# Fitting a nanobody to a bacterial host attachment protein

How does a binder cover exposed hydrocarbon without leaving nearby polar groups unsatisfied? This site on a bacterial host attachment protein poses that problem across helices, strands and loops, where leucines, valines and aromatic rings lie among charged residues. All structures here are computed, and every verdict on binding comes from scoring those models rather than from experiment.

Target sequence, possibly a single domain: MKKEVGLWIDHRKAVIVTIENEVEEIQEIKSNMEKRVRYSSGSRSNSINSSQGSTAEDMRDRKFDNQLGQFYKEIISLIRDADSIWIFGPGEAKGEILNSLKNENLAGLVVGVETVDKMTDRQISAKIRDHYLS

Starting nanobody: QVQLQESGGGLVQAGGSLRLSCTYSGQISSIAAMGWFRQAPGKERETVATILLEVGFTQYADAVKGRFTISRDNAKDTVYLEMNSLKPEDTAVYYCASKGKKNTTPEFDNWGQGTQVTVSS

Modelled complex:
């Protein structure tokens, strides 16, 4: 029995469509990227090194990377038992989660990657069904 | 349909280097992945290296990590396997293969004729 996964992903959300025994299940995972910490110019003078823009950007970059890492870990925990994984998405997230899968020795499950425009959840489900059930 | 043509095989001494080439033609926009595989006499065919063309993501068999490099040249529609620090156990027929975008399995679905690599001690 094959468990086939289609994963649509960008930096804001992932849509996971799982097909097992011709039964489809759909999950959506949202990332915490909607609320970015903003560095306010001139208003952060009360912190150690608070006036250094590059230091503040370094801290935001590390926080951003940690949030994406947790997002990818959550997705991987849901798909790690798949027999095959197709990855779709409009931007950089599809390559980034491939690297996360490689670090967990799961990249061999990925059967393909495709760049697509932003899609509705219904469009994503239809595309994944067409790939696996056609 | 996709056509694959391998070249670059031959005889080389242990510790030497060799570069294999695979030129692909036809419906090349339908290709999701390219790979190099090898088969020694009396053994099953095994994966050597793969590349996902959309993002350039590469994977290698443990036996060749650090010694072999898969790469591609989009302008020439060619995938390469650079083989360094060759060992007698690398002796095999090397095959280029492609996997179509509609292929939902891990298996590659289109194969070249193969090129012999022989590594002498």
């Amino acid at each position: 029995m094959k468990k086939e996964v289609g994963l649509w992903i960008d930096h804001r959300k992932a849509v996971i469509v799982t097909i097992e025994n011709e039964v489809e299940e759909i999950q959506e995972i949202k990332s915490n990227m909607e609320k970015r910490v903003r560095y306010s110019s001139g208003s952060r003078s009360n912190s150690i090194n608070s006036s250094q823009g590059s230091t503040a950007e370094d801290m935001r970059d590390r926080k951003f990377d940690n949030q994406l890492g947790q997002f990818y870990k959550e997705i991987i925990s849901l798909i790690r038992d798949a027999d095959s994984i197709w990855i779709f998405g409009p931007g950089e997230a599809k390559g980034e989660i491939l690297n996360s899968l490689k670090n967990e020795n799961l990249a061999g499950l990925v059967v393909g990657v495709e760049t697509v425009d932003k899609m509705t959840d219904r469009q994503i489900s239809a595309k994944i069904r067409d790939h696996y059930l056609s | 349909q996709v056509q694959l043509q391998e070249s670059g095989g031959g005889l080389v001494q242990a510790g030497g280097s060799l570069r294999l080439s695979c030129t692909y033609s036809g419906q090349i926009s339908s290709i999701a992945a390219m790979g190099w595989f090898r088969q020694a006499p009396g053994k099953e065919r095994e994966t050597v290296a793969t590349i996902l063309l959309e993002v350039g993501f590469t994977q290698y068999a443990d036996a060749v990590k650090g010694r072999f490099t898969i790469s591609r040249d989009n302008a020439k529609d060619t995938v390469y396997l650079e083989m360094n620090s060759l060992k007698p156990e690398d002796t095999a027929v090397y095959y280029c293969a492609s996997k179509g975008k509609k292929n939902t399995t891990p298996e590659f679905d289109n194969w070249g004729q193969g090129t012999q690599v022989t590594v002498s001690s």

Numbering runs sequentially along each chain, not by an antibody scheme. Substitutions are always in the binder, and each variant is made from and compared with the working design, the best so far.

## Ala33Ile and Gly100Ser

Neither Ala33 in CDR1 nor Gly100 in CDR3 contacts the target steadily. What happens if both grow?

Prediction: The variant is inferior by the score and has no reliable bound position. These spots may have little spare room.

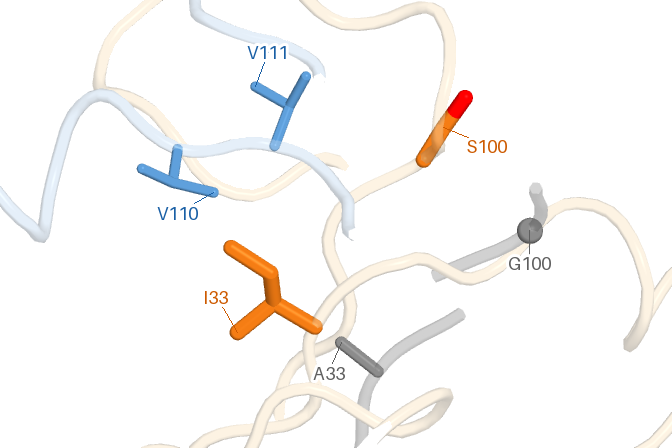
Ala33Ile and Gly100Ser near target Val110 and Val111, with old side chains gray, new ones orange and target residues blue. The close-ups each come from a single predicted structure, whose polar contacts are dashed; the text goes by what most predictions agree on, which may be fewer bonds.

## Ala33Lys and Asn103Leu

Like Ala33, CDR3's Asn103 lacks a steady partner. How do a charge at 33 and a hydrocarbon at 103 fare?

Prediction: Predicted affinity is lower, and the placement is uncertain. Either substitution could be responsible.

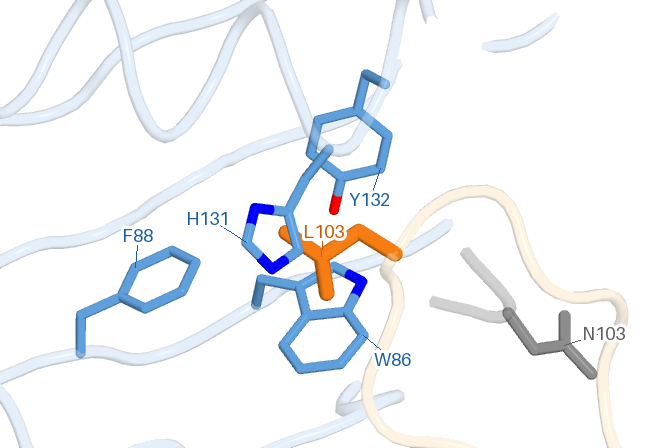
Asn103Leu, overlaid on the earlier pose, with target Trp86, Phe88, His131 and Tyr132.

## Phe57Met and Thr105Val

Phe57 in CDR2 lies against target Leu98, Asn99, Lys102 and Ala107, while Thr105 in CDR3 grazes target Lys2 and Val111. Can methionine and valine stand in?

Prediction: The pair is computed to be unfavorable, with no trustworthy docking. A flexible chain may cover this helical surface less well than a ring, though Thr105's lost hydroxyl could also matter.

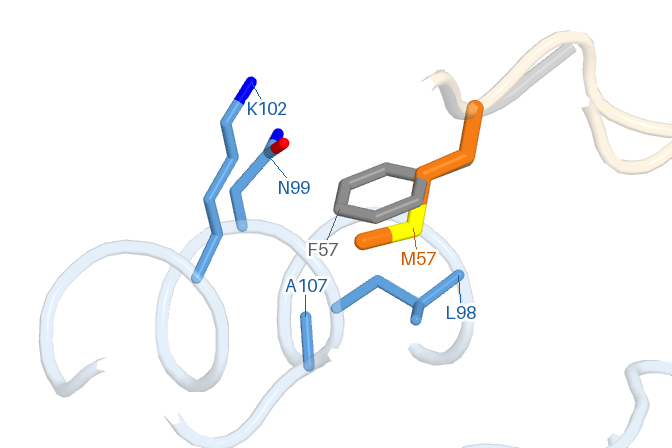
Phe57Met, overlaid on the earlier pose, with target Leu98, Asn99, Lys102 and Ala107.

## Lys99Asp and Pro106Phe

In CDR3, Lys99 and Pro106 both rest on target Val111, and the lysine hydrogen-bonds to its backbone. What follows from a reversed charge and an aromatic ring?

Prediction: Affinity is modelled as lower, and the complex is poorly defined. Aspartate cannot donate a hydrogen bond to a backbone carbonyl, and phenylalanine may be too bulky.

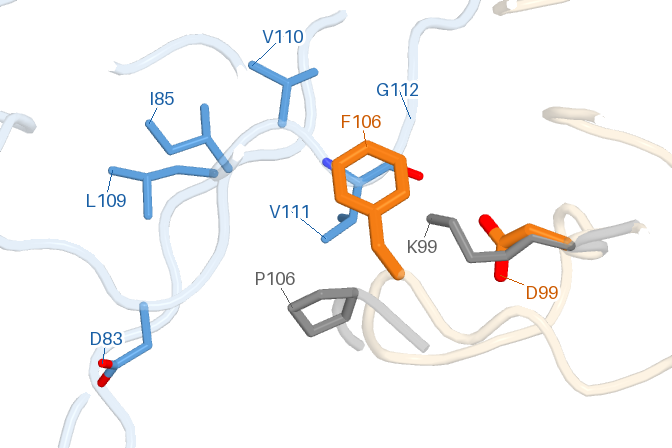
Lys99Asp and Pro106Phe, overlaid on the earlier pose, with target Leu109, Val110 and Val111.

## Leu52His

Leu52 in CDR2 meets target Leu98. Does histidine suit this spot?

Prediction: By the score it is inferior, and no dependable pose emerges. A polar ring is probably a poor partner for leucine.

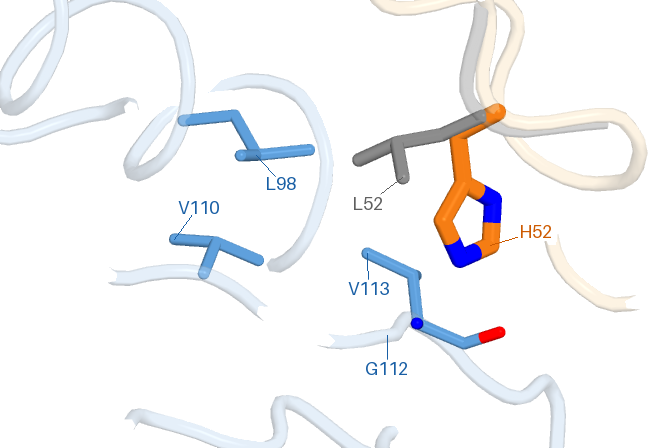
Leu52His, overlaid on the earlier pose, with target Leu98, Val110 and Val113.

## Lys99Arg

Lys99 leans on target Val111 and bonds to its backbone. What does another positive side chain do?

Prediction: Predicted affinity is much higher, and this becomes the working design. Arg99 keeps the packing and hydrogen-bonds to the backbones of both target Val110 and Val111. Its broad guanidinium group, with several donors, probably fits this loop's carbonyls better than a single amine.

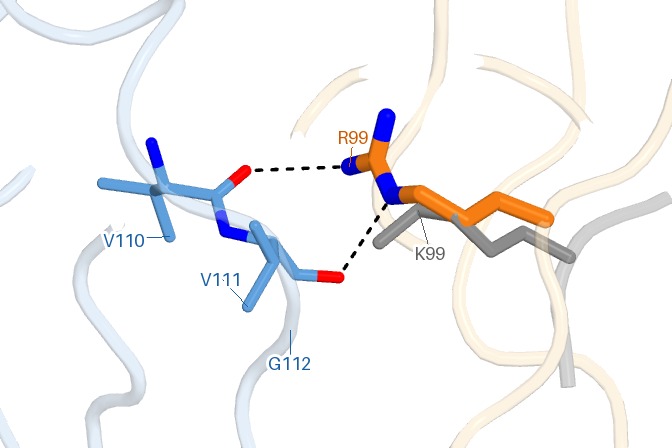
Lys99Arg with target Val110, Val111 and Gly112.

## Arg99Lys and Glu107Asp

Arg99 bonds to the backbone at target Val110 and Val111, whereas CDR3's Glu107 has no steady contact. What if both shorten but keep their charges?

Prediction: The result is far inferior by the score, with no convincing placement. Undoing the arginine gain likely explains much of this, though Asp107 may contribute.

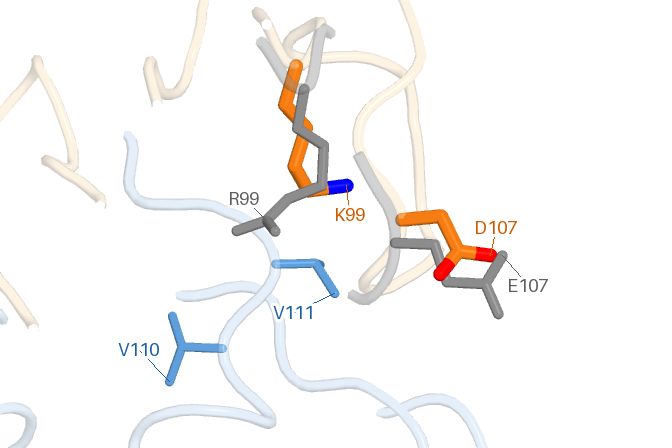
Arg99Lys and Glu107Asp near target Val110 and Val111.

## Lys101Gly and Pro106Ile

Lys101 in CDR3 lies on target Trp86, and Pro106 on target Val111. How does the loop respond to glycine and isoleucine?

Prediction: The combination is computed to be favorable and is carried forward. Ile106 settles against target Leu109, Gly101 only brushes target Trp86 and His131, and the binder's Asn103 gains a backbone hydrogen bond to that histidine. A more flexible loop may seat better, but the two contributions cannot be separated.

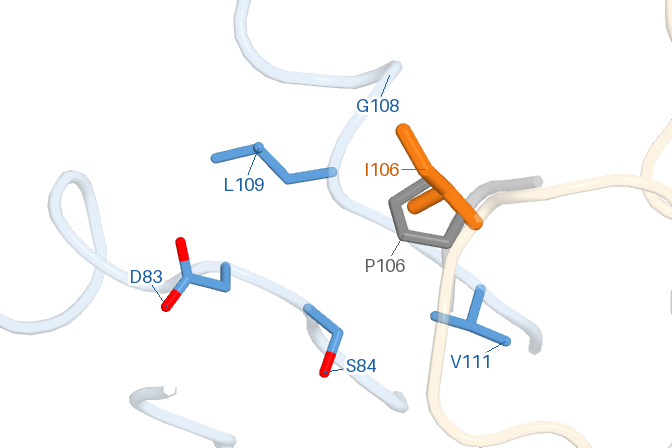
Pro106Ile with target Asp83, Ser84, Leu109 and Val111.

## Val55Ile and Asn103Ser

Val55 in CDR2 touches target Val113, and Asn103's backbone now bonds to target Trp86 and His131. What comes of enlarging one and trimming the other?

Prediction: Predicted affinity is higher, so both substitutions join the working design. Ile55 spans target Leu98 and Val113, while Ser103 retains only the His131 bond. The extra nonpolar coverage is a plausible cause, though neither substitution is tested alone.

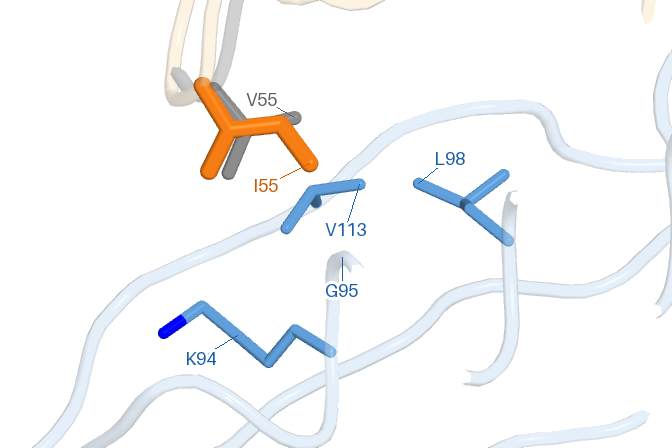
Val55Ile with target Lys94, Gly95, Leu98 and Val113.

## Ala33Gln and Gly100Leu

Ala33 now just reaches target Val111, and Gly100 skims target Trp86. How do longer side chains fare here?

Prediction: They are computed to be strongly unfavorable. Gln33 only grazes target Val110, and Leu100 finds no steady partner. Binder Ala32 leaves target Trp86, and the backbone bonds from binder Ser103 and Thr104 to target His131 and Ser84 disappear. Added bulk probably displaces the loops.

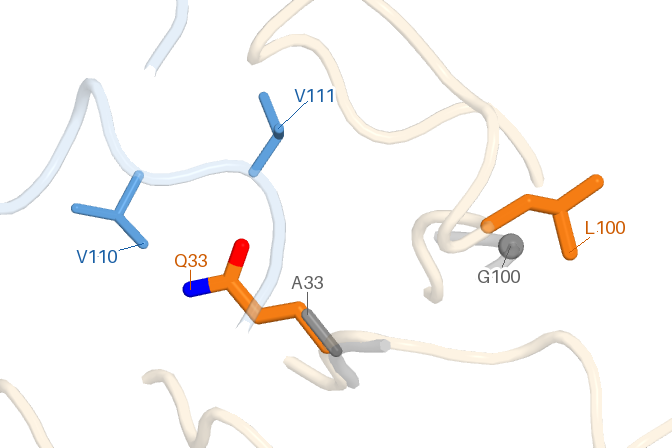
Ala33Gln and Gly100Leu near target Val110 and Val111.

## Thr104Ser and Ile106Pro

CDR3's Thr104 rests on target Tyr132 and bonds through its backbone to target Ser84, while Ile106 meets target Leu109. What do serine and a restored proline bring?

Prediction: Modelled affinity is much lower. Ser104 keeps the Ser84 bond and adds hydrogen bonds to target Lys2 and Glu4, but loses Tyr132. Pro106 still touches Leu109, and binder Arg99 and Gly101 gain bonds too. The new polar contacts may not repay lost packing or a stiffer loop.

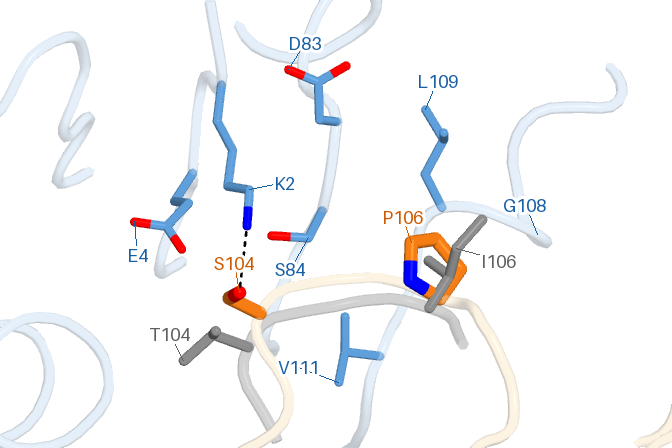
Thr104Ser and Ile106Pro with target Lys2, Glu4, Ser84 and Leu109.

## Leu52Tyr and Gly101Thr

Leu52 now sits against target Leu98 and Val110, and Gly101 lightly touches target Trp86 and His131. What is the effect of two larger, hydroxyl-bearing residues?

Prediction: The score rates this variant far inferior. Tyr52 adds target Val113 and hydrogen bonds to the backbones of target Ala107 and Val110, but binder Ile55 loses Leu98 and binder Phe57 loses Ala107. Thr101 only grazes His131. The ring may crowd its neighbors, or threonine may restrict CDR3.

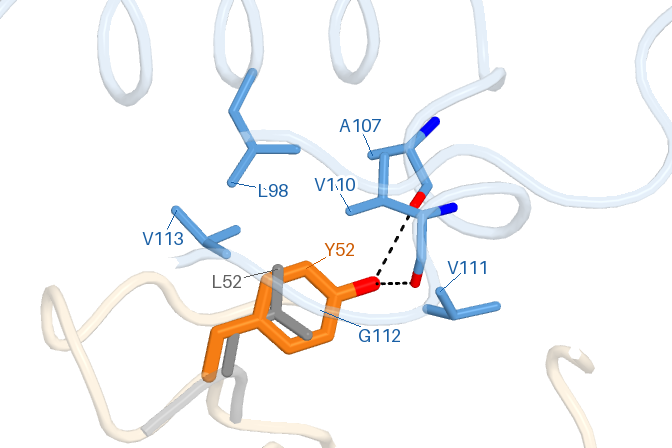
Leu52Tyr with target Leu98, Ala107, Val110 and Val113.

## Arg99Asn and Gly100Glu

In the working design, Arg99 lies on target Val111 and bonds to its backbone, and Gly100 skims target Trp86. How do an amide and an acid compare?

Prediction: Expected affinity is far lower, and docking becomes unreliable. Asparagine probably lacks arginine's reach, and glutamate adds bulk and charge where there may be no room.

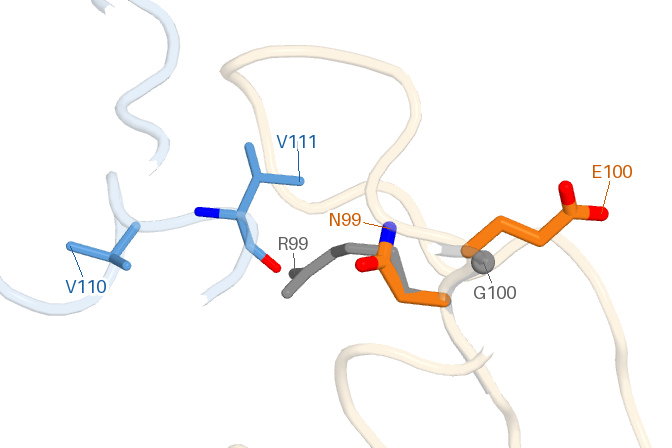
Arg99Asn and Gly100Glu, overlaid on the earlier pose, near target Val110 and Val111.

## Gly100Arg and Ile106Glu

Gly100 has only its light touch on target Trp86, while Ile106 covers target Leu109. What if both become charged?

Prediction: This is computed to be highly unfavorable, leaving no credible pose. A carboxylate is ill suited to a leucine surface, and arginine may crowd the loop.

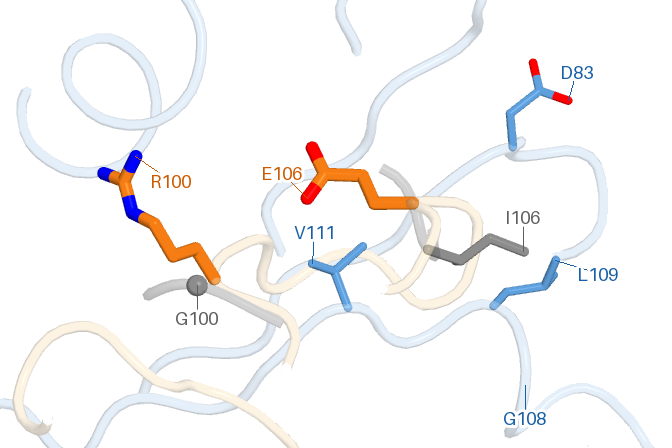
Gly100Arg and Ile106Glu, overlaid on the earlier pose, with target Asp83, Leu109 and Val111.

## Thr104Ile

Thr104 combines packing on target Tyr132 with a backbone bond to target Ser84. Can another branched residue do the job?

Prediction: Isoleucine is far inferior by the score. Both contacts persist, and binder Arg99 regains its bond to target Val110, so the contacts do not explain the drop. Threonine's size or hydroxyl may help shape the loop.

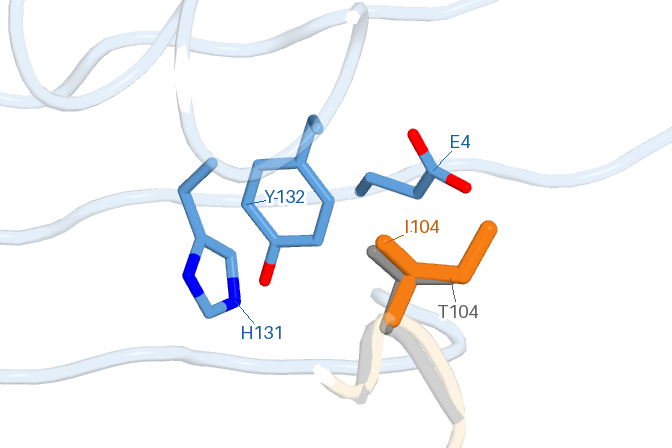
Thr104Ile with target Glu4, His131 and Tyr132.

## Phe57Glu

Phe57 covers target Leu98, Asn99, Lys102 and Ala107. How does an acid fare beside that lysine?

Prediction: Predicted affinity is lower. Glu57 forms a salt bridge with Lys102 and still touches Leu98, but gives up Asn99 and Ala107. The ion pair seems worth less than the ring's broad coverage.

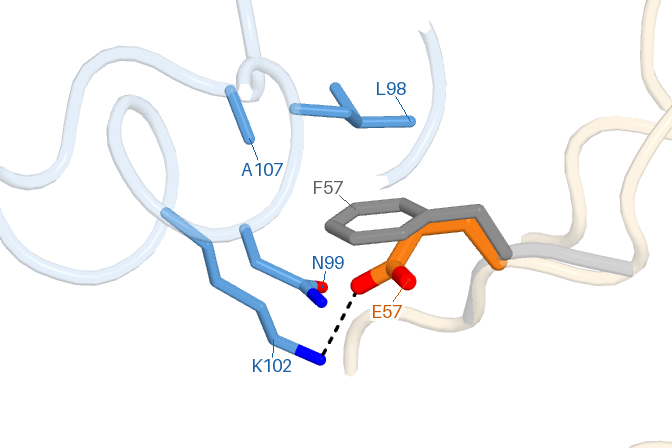
Phe57Glu with target Leu98, Asn99, Lys102 and Ala107.

## Ser103Arg

Ser103 bonds through its backbone to target His131. Does the side chain matter?

Prediction: Arginine is computed to be very unfavorable. It makes no steady contact, so the His131 bond is gone, although binder Thr104 picks up target Glu4. Since asparagine and serine both support that bond, a long, charged side chain probably shifts the backbone.

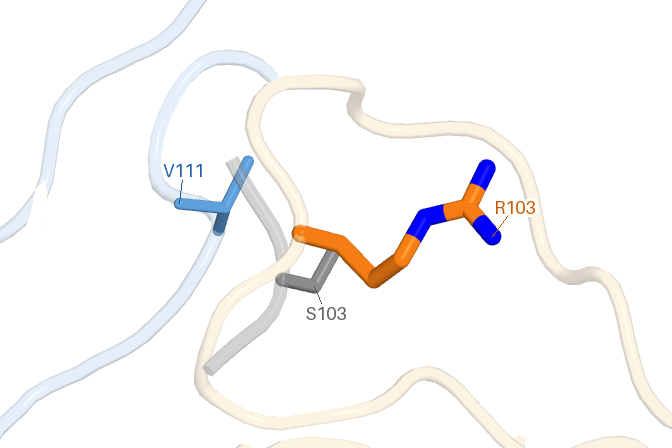
Ser103Arg with target Val111.

## Gly101Asp and Thr105Leu

Gly101 brushes target Trp86 and His131, and Thr105 grazes target Lys2, Ser84 and Val111. What do aspartate and leucine make of these light contacts?

Prediction: Modelled affinity is much lower, with no well-defined complex. Either substitution could disturb the shape of CDR3.

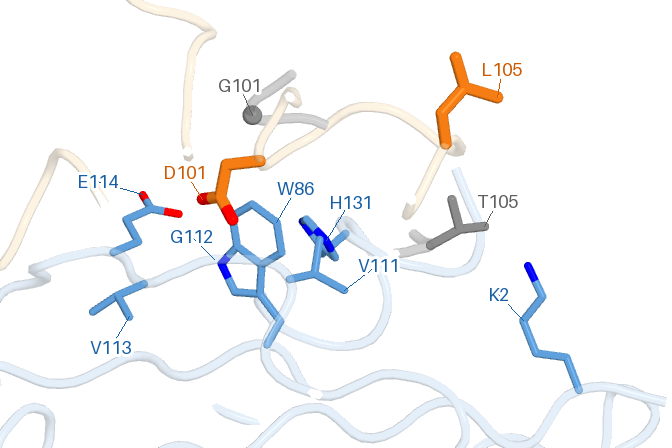
Gly101Asp and Thr105Leu, overlaid on the earlier pose, with target Lys2, Trp86, Val111 and His131.

## The resulting design

The best design overall carries Val55Ile, Lys99Arg, Lys101Gly, Asn103Ser and Pro106Ile. It is far superior to the start by the score, and its interface is predicted with confidence.

Final sequence: QVQLQESGGGLVQAGGSLRLSCTYSGQISSIAAMGWFRQAPGKERETVATILLEIGFTQYADAVKGRFTISRDNAKDTVYLEMNSLKPEDTAVYYCASRGGKSTTIEFDNWGQGTQVTVSS

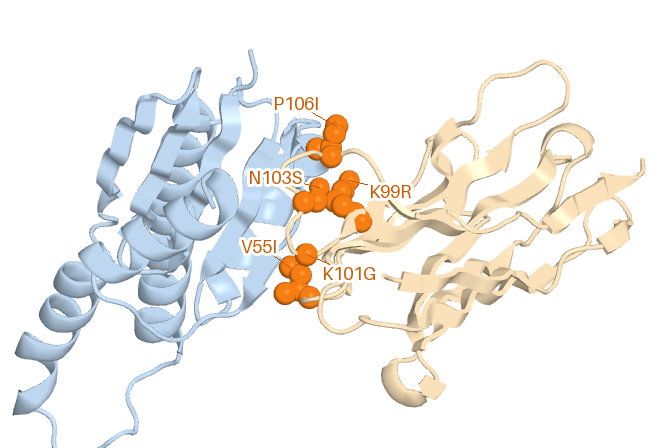
The final complex, with the target pale blue, the binder pale orange and side chains that differ from the start as orange spheres.

## What this target wants

The predictions favor a nonpolar CDR2 face around target Leu98: aliphatic Leu52 and Ile55, which also reach target Val110 and Val113 respectively, and aromatic Phe57 across the helical surface. Binder Glu54, never varied, hydrogen-bonds to target Thr115.

In CDR3 they favor arginine at 99 against the backbone of target Val111, the one gain traced to a single substitution. They also favor a small polar residue at 103 and threonine at 104, whose backbones bond to target His131 and Ser84, and isoleucine at 106 against target Leu109.

The models argue against polar rings at binder position 52, an acid at 57 and arginine at 103. Keeping Ala33, Gly100, Gly101 and Thr105 looks safest, although that evidence comes only from paired substitutions. Extra hydrogen bonds or a salt bridge are not predicted to help in the variants that give up packing to make them.